Substitutions in a minibinder against a corrinoid adenosyltransferase

The starting design is a 65-residue, three-helix minibinder that lays its first two helices against a corrinoid adenosyltransferase from the Parcubacteria group. All structures and binding outcomes here are predictions from a modeled interface, not measurements.

Target sequence: MNTKFFTGQGDAGESSVGPKKLSKSDPLIDLLGGVDELNSWIGFSKTEAQKRIADEEIDAAAILKNVQESLFIIQAELAALGFGEIPGKPSGPKIREAQTKELERTIETIDAKLPPLKSFVIPGGSELGARLDIARTAARKVERRAKKYGDEKGLPLALLQYLNRLSSLLFALARYANYVQGVPEENPSYK

Starting binder sequence: MGPEFTPQEAADEYLYQAYANKGAMSPEFQASLRKHFAALGYTEEQIDEIMAELKRRYDEIRAAQ

Structure prediction before any mutation:
Amino acid sequence: MNTKFFTGQGDAGESSVGPKKLSKSDPLIDLLGGVDELNSWIGFSKTEAQKRIADEEIDAAAILKNVQESLFIIQAELAALGFGEIPGKPSGPKIREAQTKELERTIETIDAKLPPLKSFVIPGGSELGARLDIARTAARKVERRAKKYGDEKGLPLALLQYLNRLSSLLFALARYANYVQGVPEENPSYK
Amino acid sequence: MGPEFTPQEAADEYLYQAYANKGAMSPEFQASLRKHFAALGYTEEQIDEIMAELKRRYDEIRAAQ
Repeated sequence: MNTKFFTGQGDAGESSVGPKKLSKSDPLIDLLGGVDELNSWIGFSKTEAQKRIADEEIDAAAILKNVQESLFIIQAELAALGFGEIPGKPSGPKIREAQTKELERTIETIDAKLPPLKSFVIPGGSELGARLDIARTAARKVERRAKKYGDEKGLPLALLQYLNRLSSLLFALARYANYVQGVPEENPSYK
Repeated sequence: MGPEFTPQEAADEYLYQAYANKGAMSPEFQASLRKHFAALGYTEEQIDEIMAELKRRYDEIRAAQ
């Protein structure tokens, strides 16, 4: 223990998370904040999903709840990698390949219910579709931040794979939300 | 995204659709992608490289499924 720094003098501009202190501008802190923001947009989407009558095979609210659970696991794993394990406690949870495989199975189930795309889709449409499109872009931002952090510091493959697949899931769910609500997909004209 | 992105970086930006769209490399969708990249200011040579990378990545994804 560093007693000179442990006297509680890590005030303004520092976060105390785990055994180590990091600047609030640290790339890991930024990545964790991005995951938190993404999880909030998923929650925002889930509240709308809970209001809708949907195909029992595709329960969007349940899918989004499982994603939120996985994002909490990812946040814990990231914190352990950056701030260190808490002495005397077991290693925390870690994202597993099985959770990515579940995303892939869900995407395939949704894709099977949708017509193939012929062109790019303008984001939005139904309220749920619009919310899911915001969450999708937040997931893309988190994925880019995680890849950049991982290129420098290393990140587990399963974690990076999960974040990569998550934007595909949210894309599929947004399309599905519009499809079951009868909202036509709009394509850019470039005119 | 702009022409300063490598073909791999540009392809990565649109790869999420490959997991979620069985028509992602259909002739129609490829034409839509080329039109999109042209609108962003990419040259035909750059677009050819991007499309080749997308096709390679798409084929890998479908082979794994």

On binder helix 1, E13 pairs with target R140 and R144, while Y16 lies among target R136, R140, S167 and F171. In the following loop, binder N21 and K22 hydrogen-bond to the target backbone. Helix 2 covers the target's L117 to F120 stretch and reaches its Y190. Each variant is made from and compared with the baseline, the best design so far.

The first variant changes K to M at position 22 and S to V at position 26, and is predicted to impair binding. In the binder loop, K22 forms a salt bridge with target D111 and hydrogen-bonds to the backbones of target D111 and L114, whereas S26 only grazes target L117. Methionine's side chain can make none of these polar bonds, a plausible cause, although the variant cannot be placed reliably. The baseline stays.

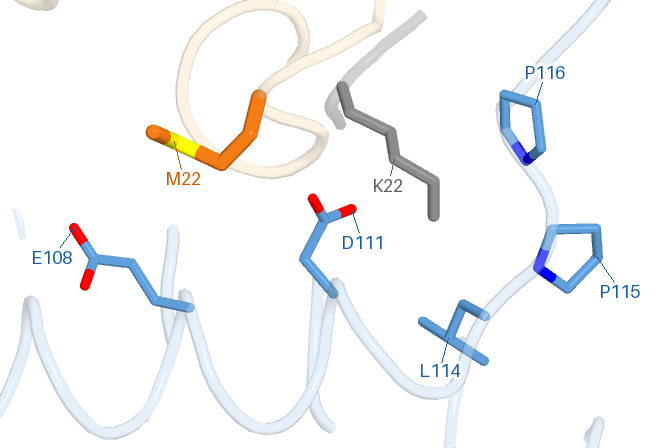
K to M at position 22 near target D111, L114 and P116, with the old side chain gray, the new one orange and target residues blue. Each close-up shows one of several predicted models, with close polar atoms joined by dashes; the text goes by what most predictions agree on, which may be fewer bonds.

Changing Y to F at position 14 and Y to I at position 16 is predicted to be harmful. On binder helix 1, Y14 rests against target F120, and Y16 hydrogen-bonds to target R136 amid its broad packing. The variant's pose is uncertain, but a short, branched isoleucine probably cannot match the reach of Y16. Neither substitution is kept.

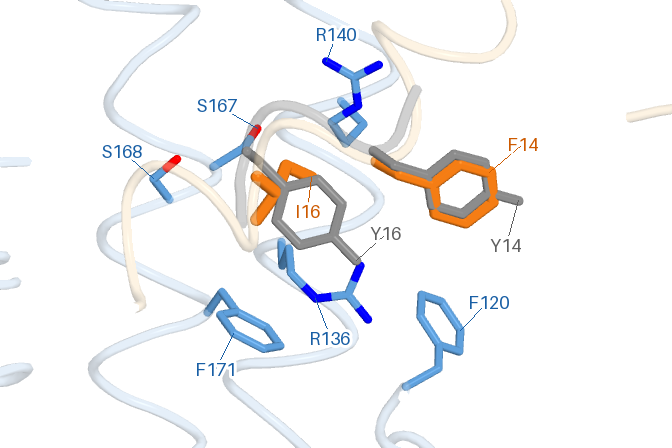
Y to F at position 14 and Y to I at position 16, with target F120, R136, R140 and F171.

A to V at position 18 with F to M at position 29 is predicted to improve binding, and both enter the baseline. Binder position 18, in helix 1, has no lasting target contact before or after. In helix 2, M29 meets target L117, K118 and S119, just as phenylalanine does. The contacts do not explain the gain.

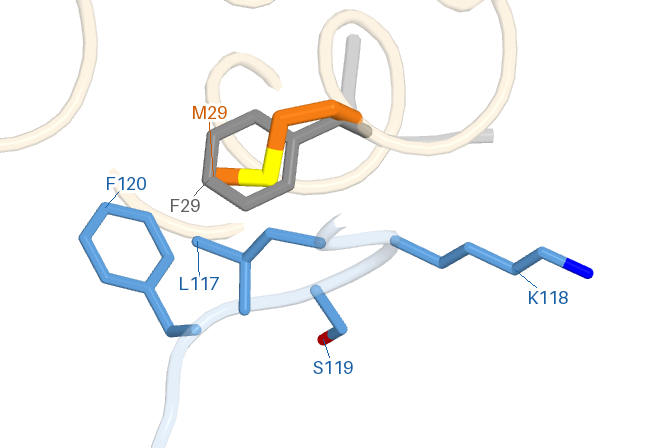
F to M at position 29 beside target L117 through F120.

L to V at position 15 and L to M at position 33 are predicted to be harmless, with no clear benefit. Binder position 15 still skims target N164 and S168, and position 33 still leans on target F120. These hydrophobic exchanges preserve the contacts, and the baseline is unchanged.

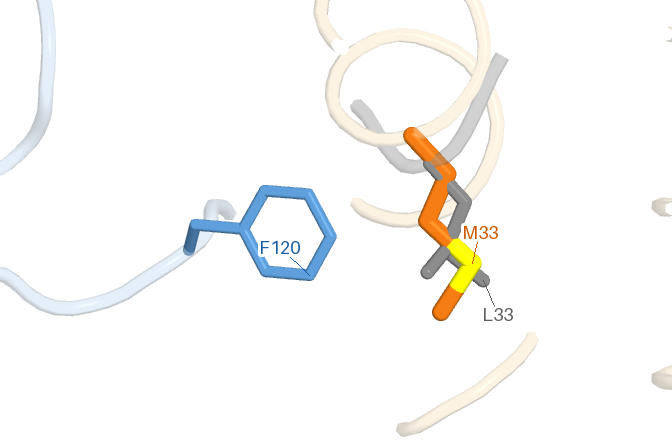
L to M at position 33 beside target F120.

A variant with E to A at position 13 and E to K at position 28 is predicted to be severely damaging and is dropped. No dependable pose emerges. Alanine cannot keep binder E13's salt bridges to target R140 and R144, and lysine in helix 2 would put a positive charge beside target K118. Either could contribute.

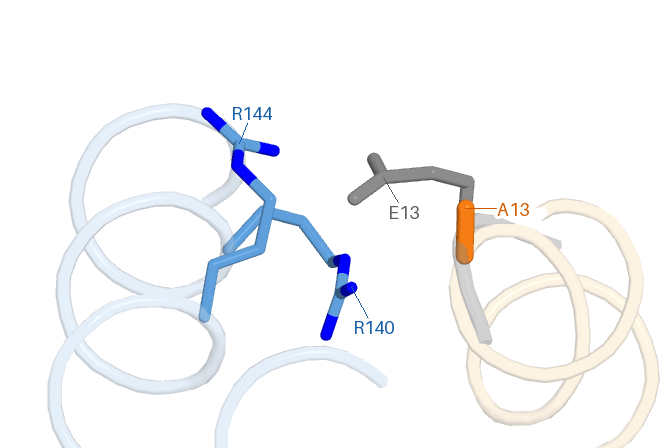
E to A at position 13, laid onto the earlier design's pose, with target R140 and R144.

E to L at position 28 plus K to N at position 35 is predicted to impair binding greatly, so the baseline holds. On binder helix 2, E28 lies against target K118 and K35 against target Y190. Losing an acid near a lysine, or a long side chain along an aromatic ring, may be costly, but the new contacts are too uncertain to tell.

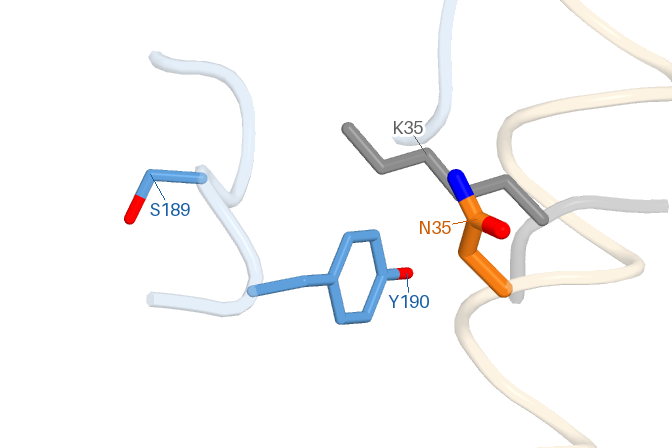
K to N at position 35 near target S189 and Y190.

The pairing of H to F at position 36 with Q to R at position 65 is predicted to be tolerated. Binder F36 keeps contact with target F120 but lacks histidine's hydrogen bond to target Y190. At the binder's tip, R65 gives up a hydrogen bond to target E104 and merely brushes target E108 and D111. Gains elsewhere, including bonds from binder K22 to the target backbone, may compensate. Neither substitution is adopted.

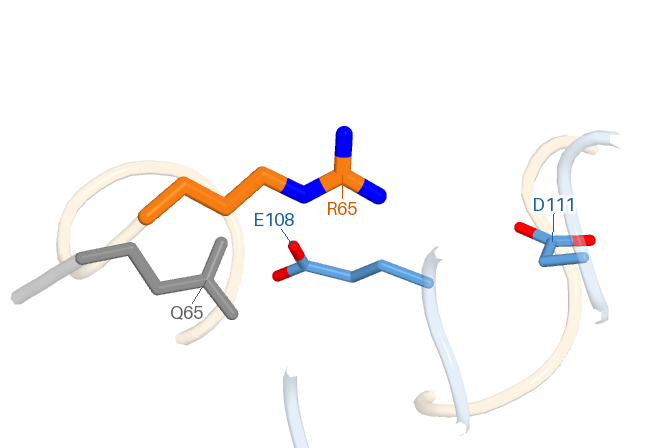
Q to R at position 65, with the old binder laid onto the new pose, near target E108 and D111.

E to Q at position 13 together with Q to N at position 65 is predicted to be damaging. Glutamine has roughly binder E13's shape without its charge attraction to target R140 and R144, and the shorter asparagine might not reach target E104. Without a trustworthy pose, both explanations are tentative. The variant is set aside.

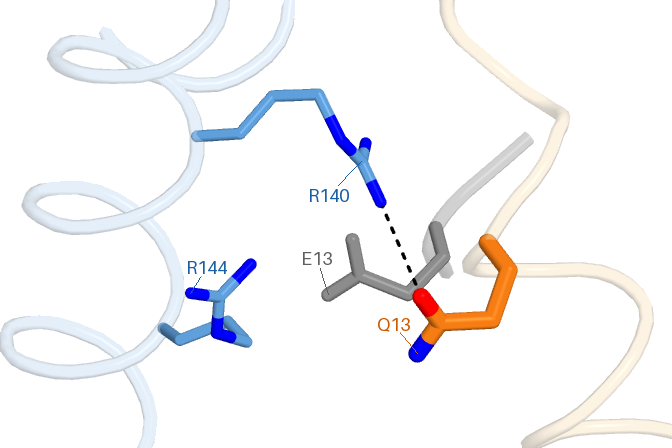
E to Q at position 13 beside target R140 and R144.

With Y to P at position 16 and Y to D at position 19, the change is predicted to be very harmful and is discarded. Binder helix 1 loses the ring that reaches target R136 and F171 and the ring that covers target E104, I107 and R165. Proline also lacks the backbone NH that supports a helix, so both shape and packing may suffer. The variant has no well-defined placement.

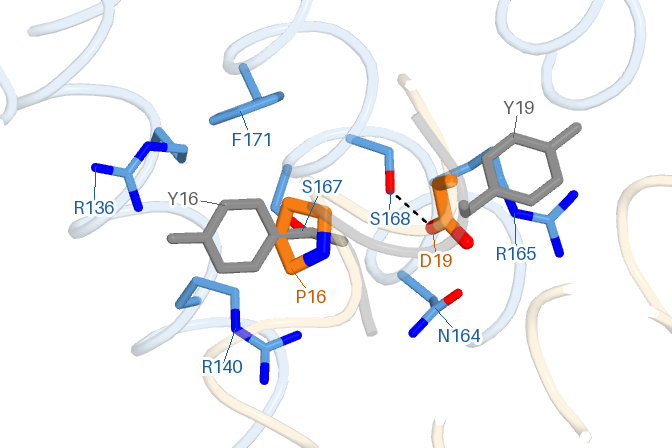
Y to P at position 16 and Y to D at position 19, with target R136, R165, S168 and F171.

E to K at position 13 and Y to R at position 19 are predicted to leave binding about the same, and are not retained. Binder K13 loses the salt bridges, showing only a backbone hydrogen bond to target R140. Binder R19 leaves target E104 and I107, hydrogen-bonds to target N164 and lies against target S168 and the like-charged R165. The new bond may offset some loss, but the contacts do not fully explain why charge reversal is tolerated here.

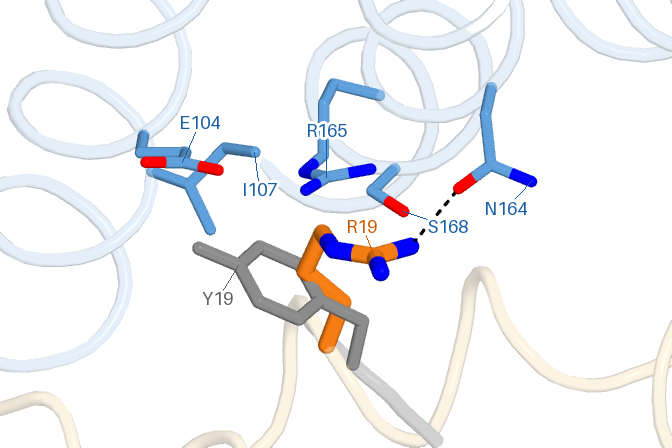
Y to R at position 19 among target E104, I107, N164, R165 and S168.

E to K at position 13, now with A to F at position 64, is predicted to impair binding sharply. The baseline stands. Binder A64, in helix 3, only just reaches target K101, and the variant cannot be positioned with confidence. Since K13 also occurs in a tolerated variant, either the bulky F64 fits poorly or K13 needs the support of binder R19.

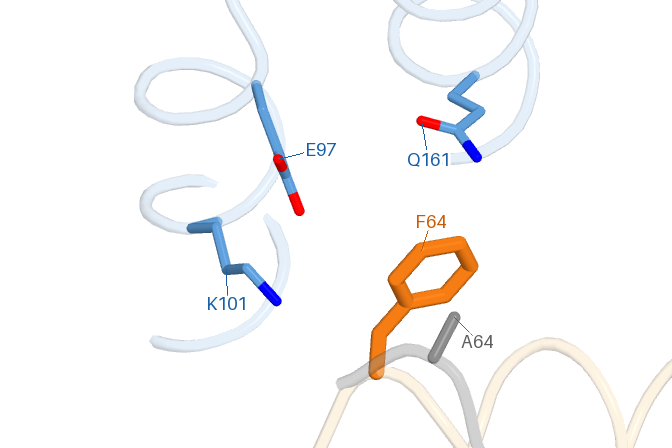
A to F at position 64, laid onto the earlier design's pose, near target E97, K101 and Q161.

Combining Q to L at position 17 with N to D at position 21 is predicted to be advantageous, and both are carried forward. Binder L17 keeps contact with target F120 and F171 and adds target L117, a hydrophobic patch that plausibly suits leucine better than glutamine. In the binder loop, D21 retains the hydrogen bond to the target L117 backbone, despite sitting near the like charge of target D111. The two contributions cannot be separated.

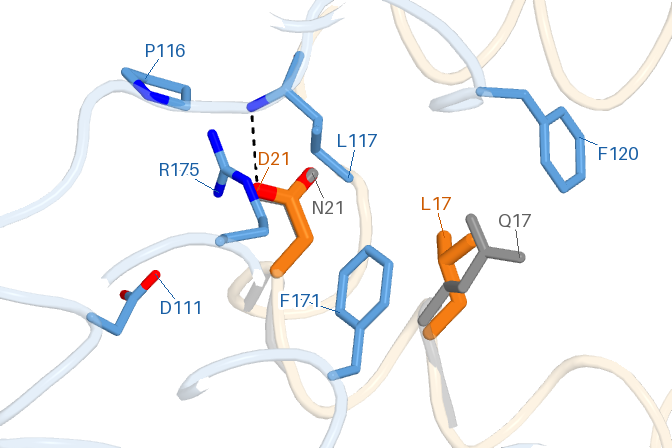
Q to L at position 17 and N to D at position 21, with target D111, L117, F120, F171 and R175.

L to E at position 15 and K to R at position 22 are predicted to be helpful and join the baseline. Binder position 15 stays at the margin, near target N164. Binder R22 keeps the salt bridge to target D111, and restores hydrogen bonds to the target D111 and L114 backbones and contact with target P116, which K22 no longer makes in the preceding baseline. Arginine's broad, donor-rich tip may suit this site, though other contacts also shift.

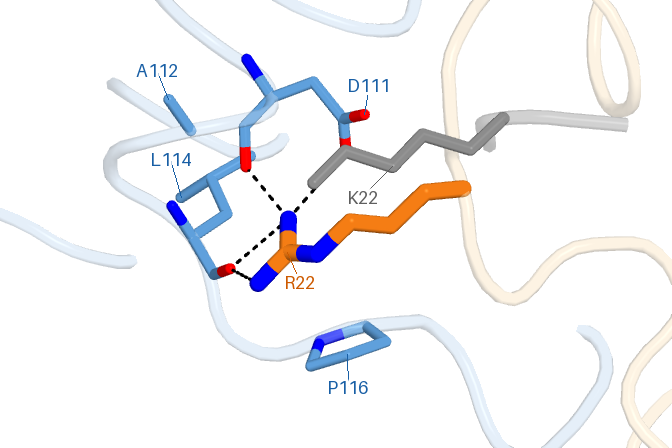
K to R at position 22 beside target D111, L114 and P116.

A variant carrying A to E at position 31 and L to F at position 33 is predicted to improve binding and becomes the baseline. Both sit in binder helix 2, where neither residue at 31 steadily meets the target. L33 by now only grazes target F120, whereas F33 packs against it. Contact between the aromatic rings is a reasonable explanation, though E31 may help indirectly.

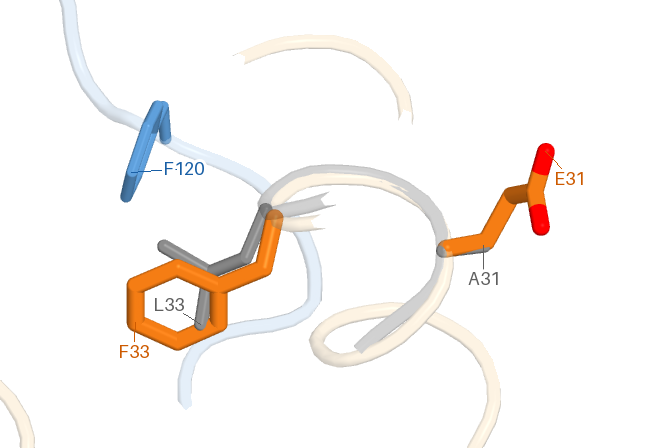
L to F at position 33 and A to E at position 31, with target F120.

D to N at position 12 with R to E at position 22 is predicted to be harmful and is not kept. Binder position 12 remains peripheral, near target R140. Binder E22 keeps its backbone hydrogen bond to target D111, but loses the salt bridge and the contacts with target L114 and P116. Setting one acid against another is the likely problem.

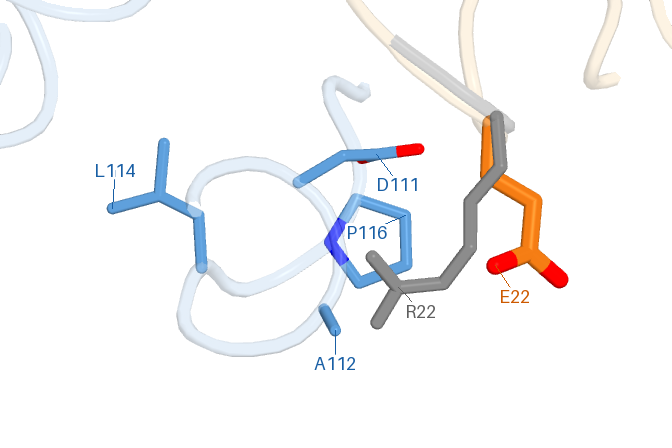
R to E at position 22 beside target D111, L114 and P116.

The best design overall carries E15, L17, V18, D21, R22, M29, E31 and F33. It has a confidently modeled interface and is predicted to bind far better than the start.

Final binder sequence: MGPEFTPQEAADEYEYLVYADRGAMSPEMQESFRKHFAALGYTEEQIDEIMAELKRRYDEIRAAQ

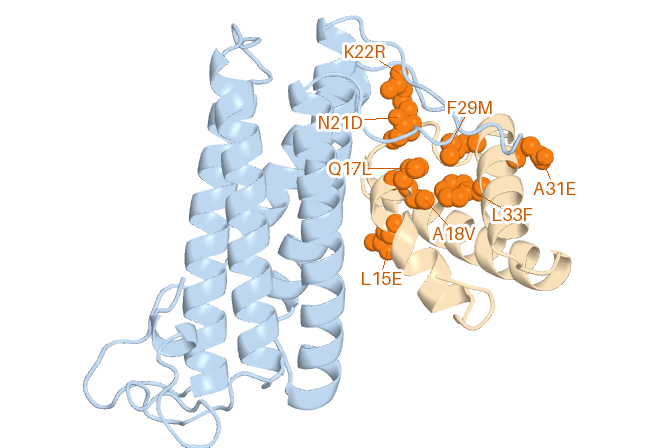
The final complex, with the target pale blue, the binder pale orange and side chains that differ from the start as orange spheres.

Against this target, the predictions favor hydrophobic cover for target L117, F120 and F171, supplied by binder Y14, L17, A20, M29 and F33. They favor tyrosine at binder position 16, reaching target R136, and a positive hydrogen-bond donor at 22, with arginine facing target D111 in the best design. Beside it, binder D21 holds the target L117 backbone and, in the final complex, pairs with target R175. Binder E13 suits target R140 and R144 and Y19 suits target E104 and R165, although K13 with R19 is tolerated.

The predictions disfavor variants with methionine or an acid at binder position 22, isoleucine or proline at 16, or the loss of E28 beside target K118. Because every variant pairs two substitutions, these preferences are inferences about combinations, and no single side chain is shown to be decisive.